# Side-chain replacements in an antibody against a MerR family regulator

The target is a MerR family transcriptional regulator from Alphaproteobacteria: MMISAFARQSGLSADTVRFYVRRGLLHPTVGQKGGSRPYQMFSAADLEQARVIRTWQVLGLSLDEISAVLEKQAHHAMAPSEFVALLTDQRDRLKRKTADLQKLIAFLDAKIVWVSNPDVEISPKFPLGIHG

The starting antibody Fv: VH: QVQLVQSGGGLVKPGGSLRLSCAASGFTFSSYAMSWIRQAPGKGLEWVSDIFQDPSITEYADFVKGRLTISRDNVKNSMYLHMNSLRVEDTAVYYCARVGIAFDVWGQGTLVTVSA VL: EIVMTQSPGTLSLSPGETATLSCRASQMLEDNSVAWYQQRRGQAPRLLIYGAYLRFTDTPDRFRGSGSGTDFILTISRLEPEDFAVYYCQYEDPHSLTFGQGTKLEIK

Computed backbone of the complex, before any changes:
Amino acid sequence: MMISAFARQSGLSADTVRFYVRRGLLHPTVGQKGGSRPYQMFSAADLEQARVIRTWQVLGLSLDEISAVLEKQAHHAMAPSEFVALLTDQRDRLKRKTADLQKLIAFLDAKIVWVSNPDVEISPKFPLGIHG
Amino acid sequence: QVQLVQSGGGLVKPGGSLRLSCAASGFTFSSYAMSWIRQAPGKGLEWVSDIFQDPSITEYADFVKGRLTISRDNVKNSMYLHMNSLRVEDTAVYYCARVGIAFDVWGQGTLVTVSA
Amino acid sequence: EIVMTQSPGTLSLSPGETATLSCRASQMLEDNSVAWYQQRRGQAPRLLIYGAYLRFTDTPDRFRGSGSGTDFILTISRLEPEDFAVYYCQYEDPHSLTFGQGTKLEIK
Repeated sequence: MMISAFARQSGLSADTVRFYVRRGLLHPTVGQKGGSRPYQMFSAADLEQARVIRTWQVLGLSLDEISAVLEKQAHHAMAPSEFVALLTDQRDRLKRKTADLQKLIAFLDAKIVWVSNPDVEISPKFPLGIHG
Repeated sequence: QVQLVQSGGGLVKPGGSLRLSCAASGFTFSSYAMSWIRQAPGKGLEWVSDIFQDPSITEYADFVKGRLTISRDNVKNSMYLHMNSLRVEDTAVYYCARVGIAFDVWGQGTLVTVSA
Repeated sequence: EIVMTQSPGTLSLSPGETATLSCRASQMLEDNSVAWYQQRRGQAPRLLIYGAYLRFTDTPDRFRGSGSGTDFILTISRLEPEDFAVYYCQYEDPHSLTFGQGTKLEIK
């Protein structure tokens, strides 16, 4: 499929698709049938790769981290213990983010109560350390 | 041994032209996007242009304004920078670089001097 | 347009000391794909760190990257004579490709 159809099916902008090609994360073939200028043809394998990249991004990995993981997997260079460490580290980062969000939710609950009762003497304090 | 070897460059008058070359070896050249990055004397690094694995896909920094043209020959494992209408501010060392995770392979640099 | 601003401009230290180099993005980065390059005098740059903290091939373990969002740090422990060079951070996304202006690490 051509880039516009691929962008629609993958949910990525055309600029993001080109960026992934530039980074070697997608491998379209070049089509030239019909005598017109060359065009990029994306396969079902490219669509699956885009889905894998998006899954890792949702889990909080950067594109560079994703590239490193994919390169090691392609060379069968990732030991099971190394992969476990990667998953464990990311899970622990998500746990920390969850704790921070829980503190923000608790602050908002208290703020809503205080605003609803404007004569209450104690306004809740913003939790420290969430931003950093 | 993954390597980029540069050639071309030299002294040219304003308005002149040059062609820079970058020859790749030790890796599958056609599988990588390639880049030109320049450095004026005593200054930092400045991205100039990219060319994709597909030679028809190119990108340029705004300051290029159509004066520089990137190209590649995947059969000869070579990339080029065609420089036209050169200005004194184009004086720099020009590096070719491979686009991997980041710019993971660099050529040795080629000096371009634009002087009246 | 994202601008990467490095500080300090010049850092003067002795071998054996620890250098801390800063790179700040002009806005929150959605992706922490920040690279660090070393350029020794008269040489091409070489990649040291990518993904903010991942060491590239042959990068000594005394080079450590950290940071996220807007603030990124390169720490060089136990400085060796060959570490006195210029260091650049770099960021890219679908719309931006930019280098910081450099930090010169010089011998005191």

The site is mostly helical. Target Arg22 is surrounded by heavy Ala33, Asp50, Phe52 and Val99 and light Glu92. The light chain also covers target Asp15, Thr16, Phe19 and the stretch from Ser62 to Glu65, while heavy CDR-H2 reaches target Val30 and Gln40.

All structures and binding outcomes here come from computation rather than measurement. Residues are numbered sequentially along each chain, and each step makes one replacement in the template, the best design so far.

## Step 1: light aspartate 93 to proline

Problem: Light Asp93 in CDR-L3 only grazes target Phe19. What does proline do here?

Solution: The predicted effect is strongly negative, and the template stays. No reliable pose emerges, but proline's restricted backbone may distort the loop.

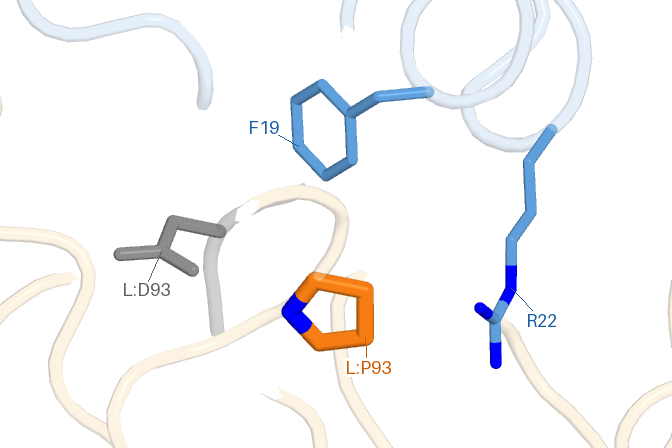
Light aspartate 93 to proline, with the old side chain gray, the new one orange, and target Phe19 and Arg22 blue. These views use one predicted model apiece and draw its polar contacts as dashes; only those that persist from model to model count as bonds in the text.

## Step 2: light leucine 54 to aspartate

Problem: Light Leu54 in CDR-L2 rests against target Glu65. How does aspartate fare?

Solution: It is predicted to impair binding severely and is dropped. The pose is uncertain, though repulsion between neighboring carboxylates is a plausible cause.

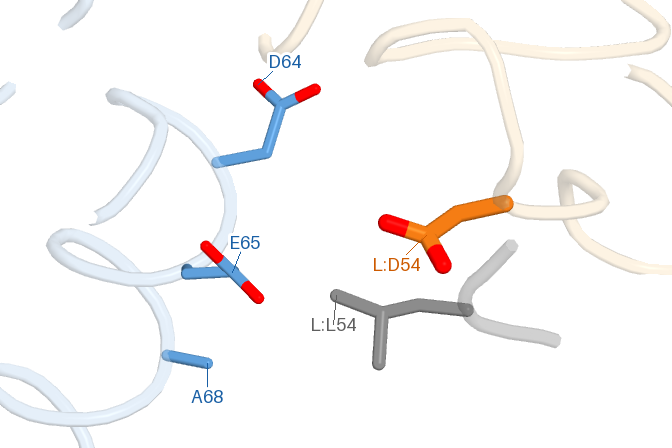
Light leucine 54 to aspartate, with target Asp64, Glu65 and Ala68.

## Step 3: light aspartate 31 to alanine

Problem: Light Asp31 in CDR-L1 touches target Ser62 and Leu63, hydrogen bonding to the latter's backbone. What follows from alanine?

Solution: The variant underperforms in silico and is set aside. It has no dependable pose, perhaps because a methyl group cannot supply that polar contact.

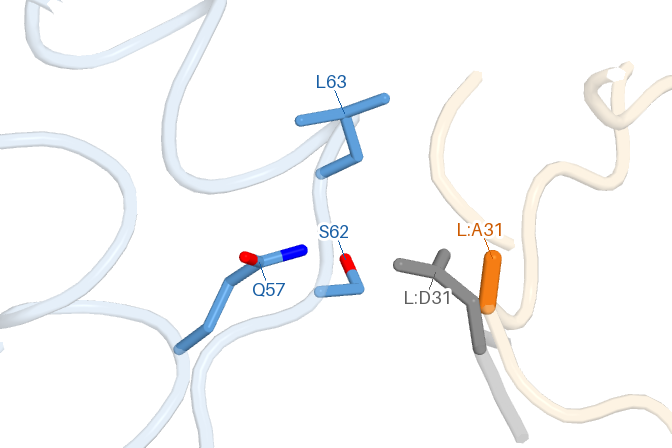
Light aspartate 31 to alanine, with target Gln57, Ser62 and Leu63.

## Step 4: light glutamate 92 to phenylalanine

Problem: Light Glu92 in CDR-L3 lies against target Phe19 and forms salt bridges with Arg22 and Arg23. How does phenylalanine compare?

Solution: It gives a much poorer predicted binder, so glutamate stays. No convincing complex forms, presumably because a ring cannot replace the charge pairing.

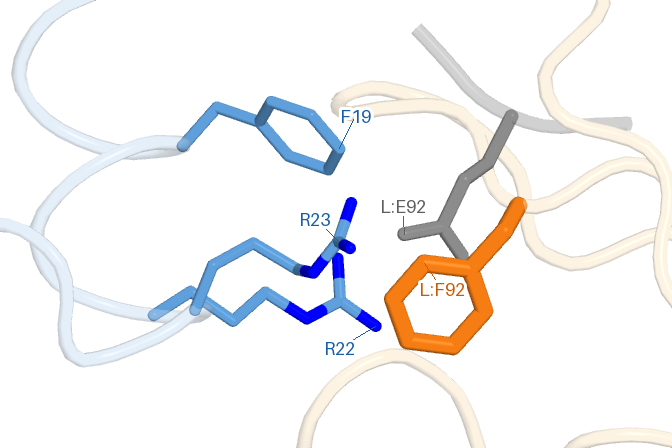
Light glutamate 92 to phenylalanine, with target Phe19, Arg22 and Arg23.

## Step 5: light glutamate 92 to arginine

Problem: What if the same light Glu92, paired with target Arg22 and Arg23, becomes arginine?

Solution: This is predicted to be highly deleterious and is rejected. The contacts are unresolved, but reversing the charge probably turns attraction into repulsion.

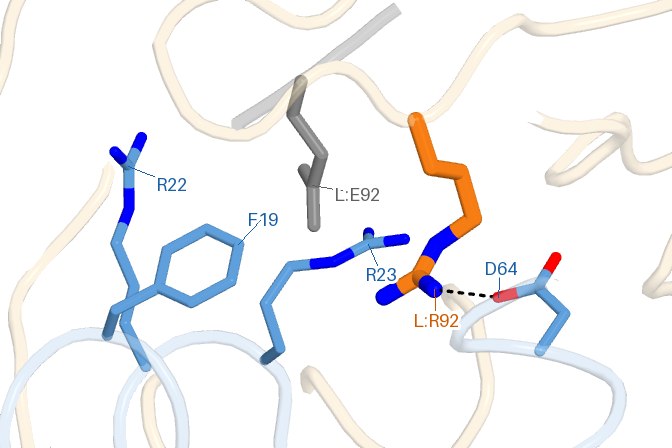
Light glutamate 92 to arginine, with target Phe19, Arg22, Arg23 and Asp64.

## Step 6: light aspartate 93 to phenylalanine

Problem: Light Asp93 has only glancing contact with target Phe19. What does phenylalanine bring?

Solution: It is predicted to be neutral, leaving the template unchanged. The ring meets target Asp15, Thr16, Phe19 and Leu63, while the heavy chain gains some contacts and loses others, which may offset the added packing. Aspartate appears dispensable here, supporting a backbone explanation for proline's result.

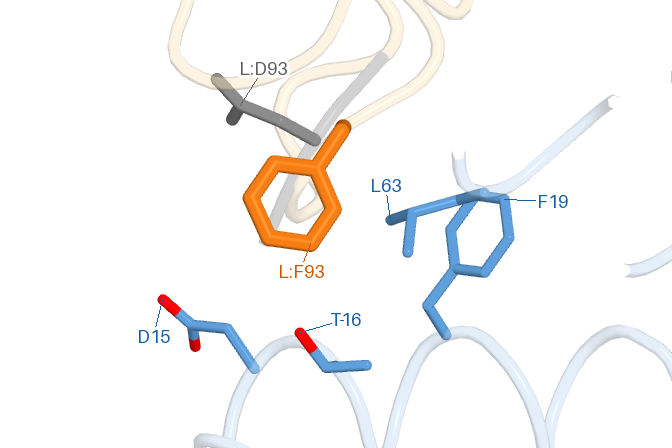
Light aspartate 93 to phenylalanine, with target Asp15, Thr16, Phe19 and Leu63.

## Step 7: light serine 33 to tyrosine

Problem: Light Ser33 in CDR-L1 hydrogen bonds to the backbone of target Leu63 and Asp64. What happens with tyrosine?

Solution: It underperforms badly in silico, and serine remains. No trustworthy pose is found; a large ring probably cannot fit so near the target backbone.

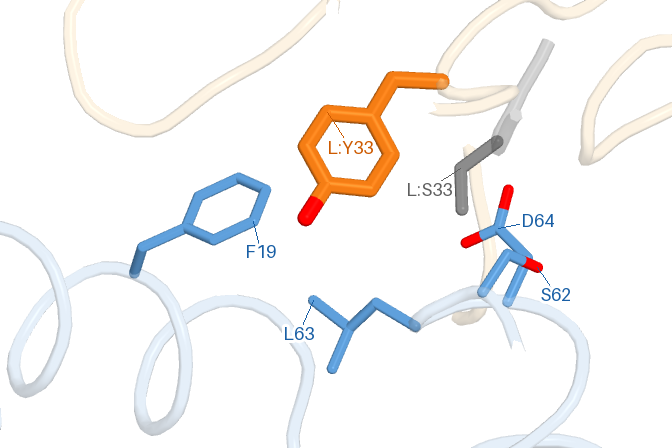
Light serine 33 to tyrosine, with target Phe19, Ser62, Leu63 and Asp64.

## Step 8: heavy phenylalanine 52 to tryptophan

Problem: Heavy Phe52 in CDR-H2 lies across target Arg18, Val21 and Arg22. How does tryptophan perform?

Solution: A large negative effect is predicted, so phenylalanine is kept. The complex is poorly defined, and the wider indole may exceed the available space.

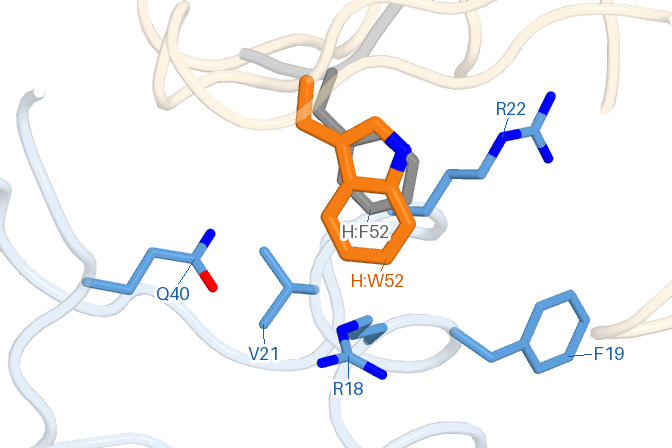
Heavy phenylalanine 52 to tryptophan, with target Arg18, Val21 and Arg22.

## Step 9: light tyrosine 53 to phenylalanine

Problem: Light Tyr53 in CDR-L2 leans on target Glu65 and hydrogen bonds to it. What changes with phenylalanine?

Solution: Predicted binding is about the same, and the template keeps tyrosine. The ring still touches Glu65 without the hydrogen bond, suggesting that the hydroxyl adds little.

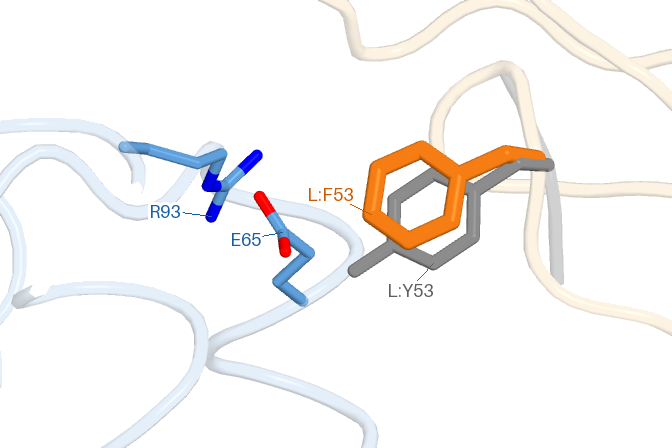
Light tyrosine 53 to phenylalanine, with target Glu65 and Arg93.

## Step 10: light leucine 97 to aspartate

Problem: Light Leu97 in CDR-L3 just brushes target Arg22. What is the effect of aspartate?

Solution: It is predicted to be strongly deleterious and is discarded. With no credible pose, contacts offer no explanation; leucine may support the loop through hydrophobic packing.

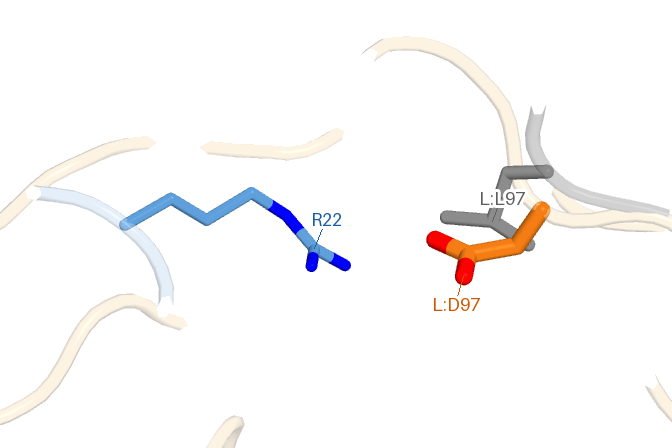
Light leucine 97 to aspartate, with the variant laid onto the template's pose beside target Arg22.

## Step 11: light histidine 95 to arginine

Problem: Light His95 in CDR-L3 sits against target Asp15. How does arginine do?

Solution: The result is a far poorer predicted binder, and histidine stays. Despite the complementary charge, no clear pose appears, possibly because arginine is too long.

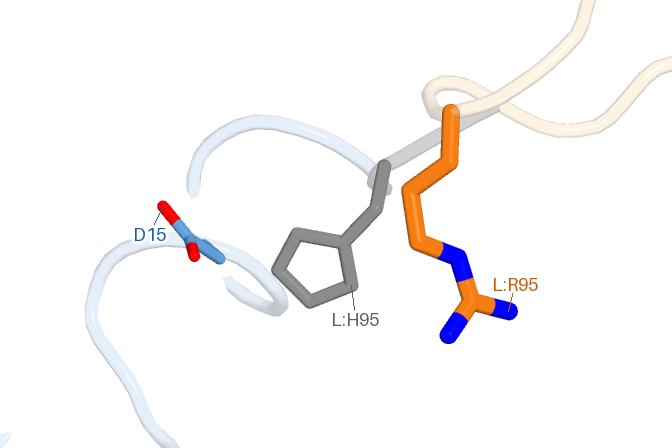
Light histidine 95 to arginine, with target Asp15.

## Step 12: light glycine 51 to isoleucine

Problem: The backbone of light Gly51 in CDR-L2 hydrogen bonds to target Asp64. What comes of isoleucine?

Solution: It is predicted to impair binding greatly and is not retained. The pose is unreliable; a branched side chain may block the close approach to Asp64 or strain the loop.

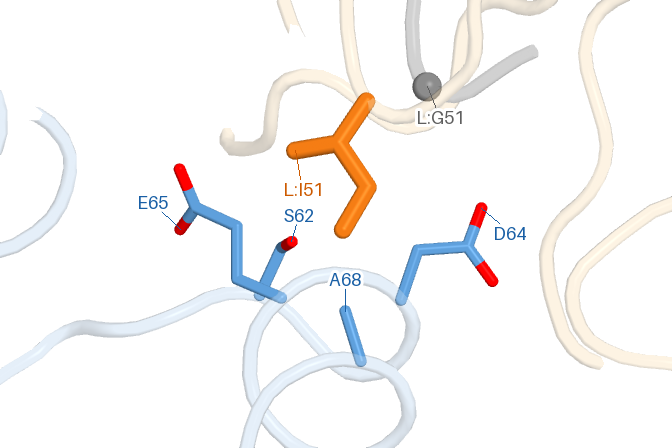
Light glycine 51 to isoleucine, with target Ser62, Asp64, Glu65 and Ala68.

## Step 13: heavy isoleucine 57 to phenylalanine

Problem: Heavy Ile57 in CDR-H2 contacts target Gln40. How does phenylalanine fare?

Solution: It outperforms the template in silico and takes its place. The ring touches target Tyr39 as well as Gln40, and heavy Ser56 reaches target Pro38, although light Glu92 loses its salt bridge to target Arg23. A broad, flat side chain probably covers this strand surface better.

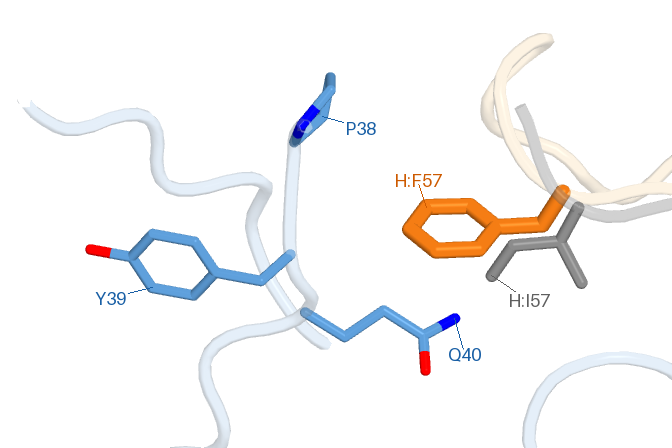
Heavy isoleucine 57 to phenylalanine, with target Pro38, Tyr39 and Gln40.

## Step 14: light glutamate 92 to glutamine

Problem: Light Glu92 now touches target Phe19 and pairs with Arg22. What does glutamine do?

Solution: The predicted effect is negative, and the template stands. Gln92 gives up both contacts and hydrogen bonds to target Asp64, while heavy Glu59 pairs with target Arg22. All three replacements here remove the negative charge, which likely matters; glutamine's similar shape may soften the loss.

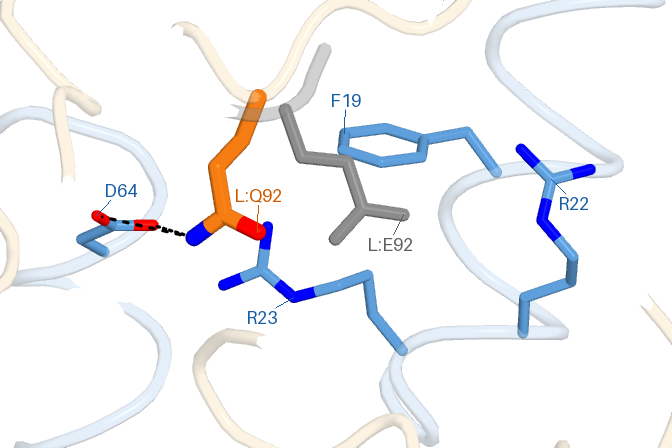
Light glutamate 92 to glutamine, with target Phe19, Arg22, Arg23 and Asp64.

## Step 15: heavy alanine 102 to glutamine

Problem: Heavy Ala102 in CDR-H3 has no consistent contact with the target. What happens with glutamine?

Solution: It is predicted to be beneficial and joins the template. Gln102 touches target Asp64 and hydrogen bonds to it, while hydrogen bonds from heavy Gly100 to target Arg23 and from light Ser33 to target Asp64 are lost. The longer side chain seems to span a gap, offering an amide donor to the carboxylate.

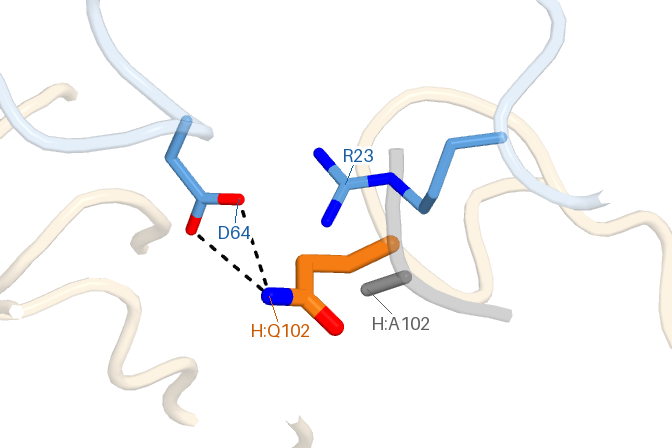
Heavy alanine 102 to glutamine, with target Arg23 and Asp64.

## Step 16: heavy alanine 33 to methionine

Problem: Heavy Ala33 in CDR-H1 abuts target Arg22. How does methionine compare?

Solution: It underperforms by a wide margin in silico, so alanine remains. No firm pose results, and the extra bulk may crowd the pocket around Arg22.

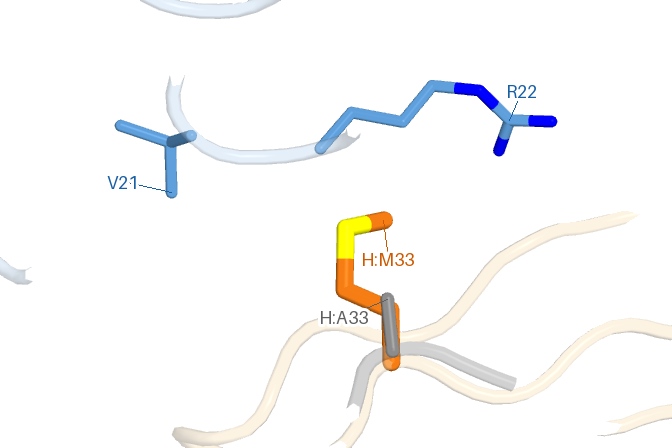
Heavy alanine 33 to methionine, with target Val21 and Arg22.

## Step 17: light asparagine 32 to glycine

Problem: Light Asn32 in CDR-L1 scarcely reaches target Ser62. What follows from glycine?

Solution: The predicted effect is sharply negative, and asparagine stays. Gly32 makes no lasting contact, light Asp31 loses its hold on target Ser62 and Leu63, and heavy Gln102 loses packing against target Asp64. Hydrogen bonds gained to target Arg23 and Asp15 apparently do not compensate. Asparagine may hold CDR-L1 in shape.

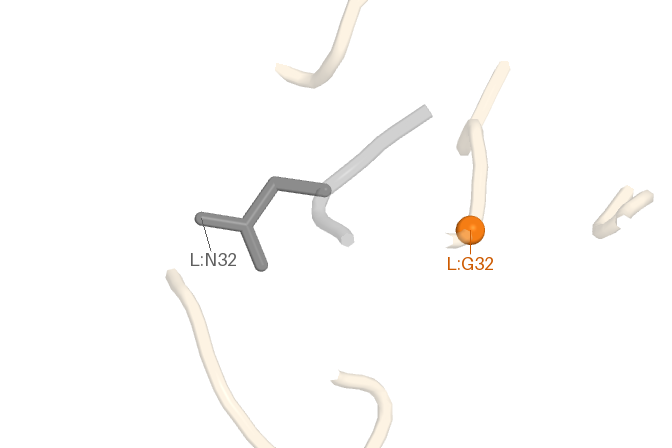
Light asparagine 32 to glycine, with the old binder laid onto the new pose and no target residue near enough to draw.

## The design with heavy Phe57 and Gln102

The best design overall carries heavy isoleucine 57 to phenylalanine and heavy alanine 102 to glutamine: VH: QVQLVQSGGGLVKPGGSLRLSCAASGFTFSSYAMSWIRQAPGKGLEWVSDIFQDPSFTEYADFVKGRLTISRDNVKNSMYLHMNSLRVEDTAVYYCARVGIQFDVWGQGTLVTVSA VL: EIVMTQSPGTLSLSPGETATLSCRASQMLEDNSVAWYQQRRGQAPRLLIYGAYLRFTDTPDRFRGSGSGTDFILTISRLEPEDFAVYYCQYEDPHSLTFGQGTKLEIK

It is a far better predicted binder than the start, with a moderately confident interface. In its model, light Glu92 pairs with both target Arg22 and Arg23, and light Ser33 bonds to the backbone of target Leu63 and Asp64.

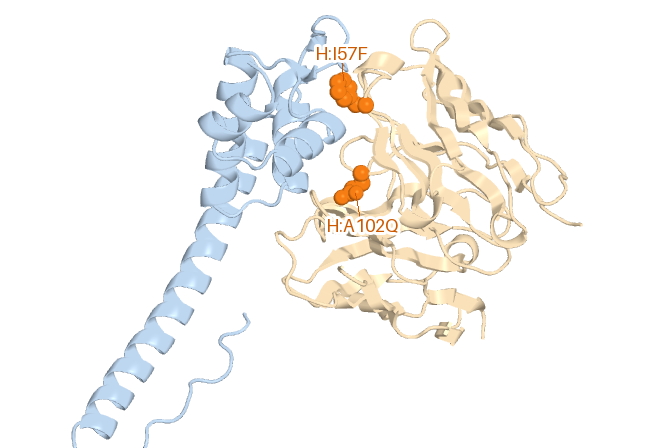
The whole final complex, with the target pale blue, the binder pale orange, and heavy Phe57 and Gln102 as orange spheres.

## What does this target want from a binder?

The predictions favor a snug, acidic pocket for target Arg22, with carboxylates at light 92 and heavy 50 (the latter untested), a small residue at heavy 33 and phenylalanine at heavy 52. Along target Ser62 to Glu65, they favor compact light Ser33 and Gly51, polar light Asp31, uncharged light Leu54 and an amide at heavy 102, with either tyrosine or phenylalanine at light 53. An aromatic ring at heavy 57 suits target Pro38 to Gln40.

They disfavor added bulk at close contacts, like charges facing each other, and arginine at light 95. They also disfavor glycine at light 32, proline at light 93 and aspartate at light 97, positions that hardly touch the target but may shape the loops that do.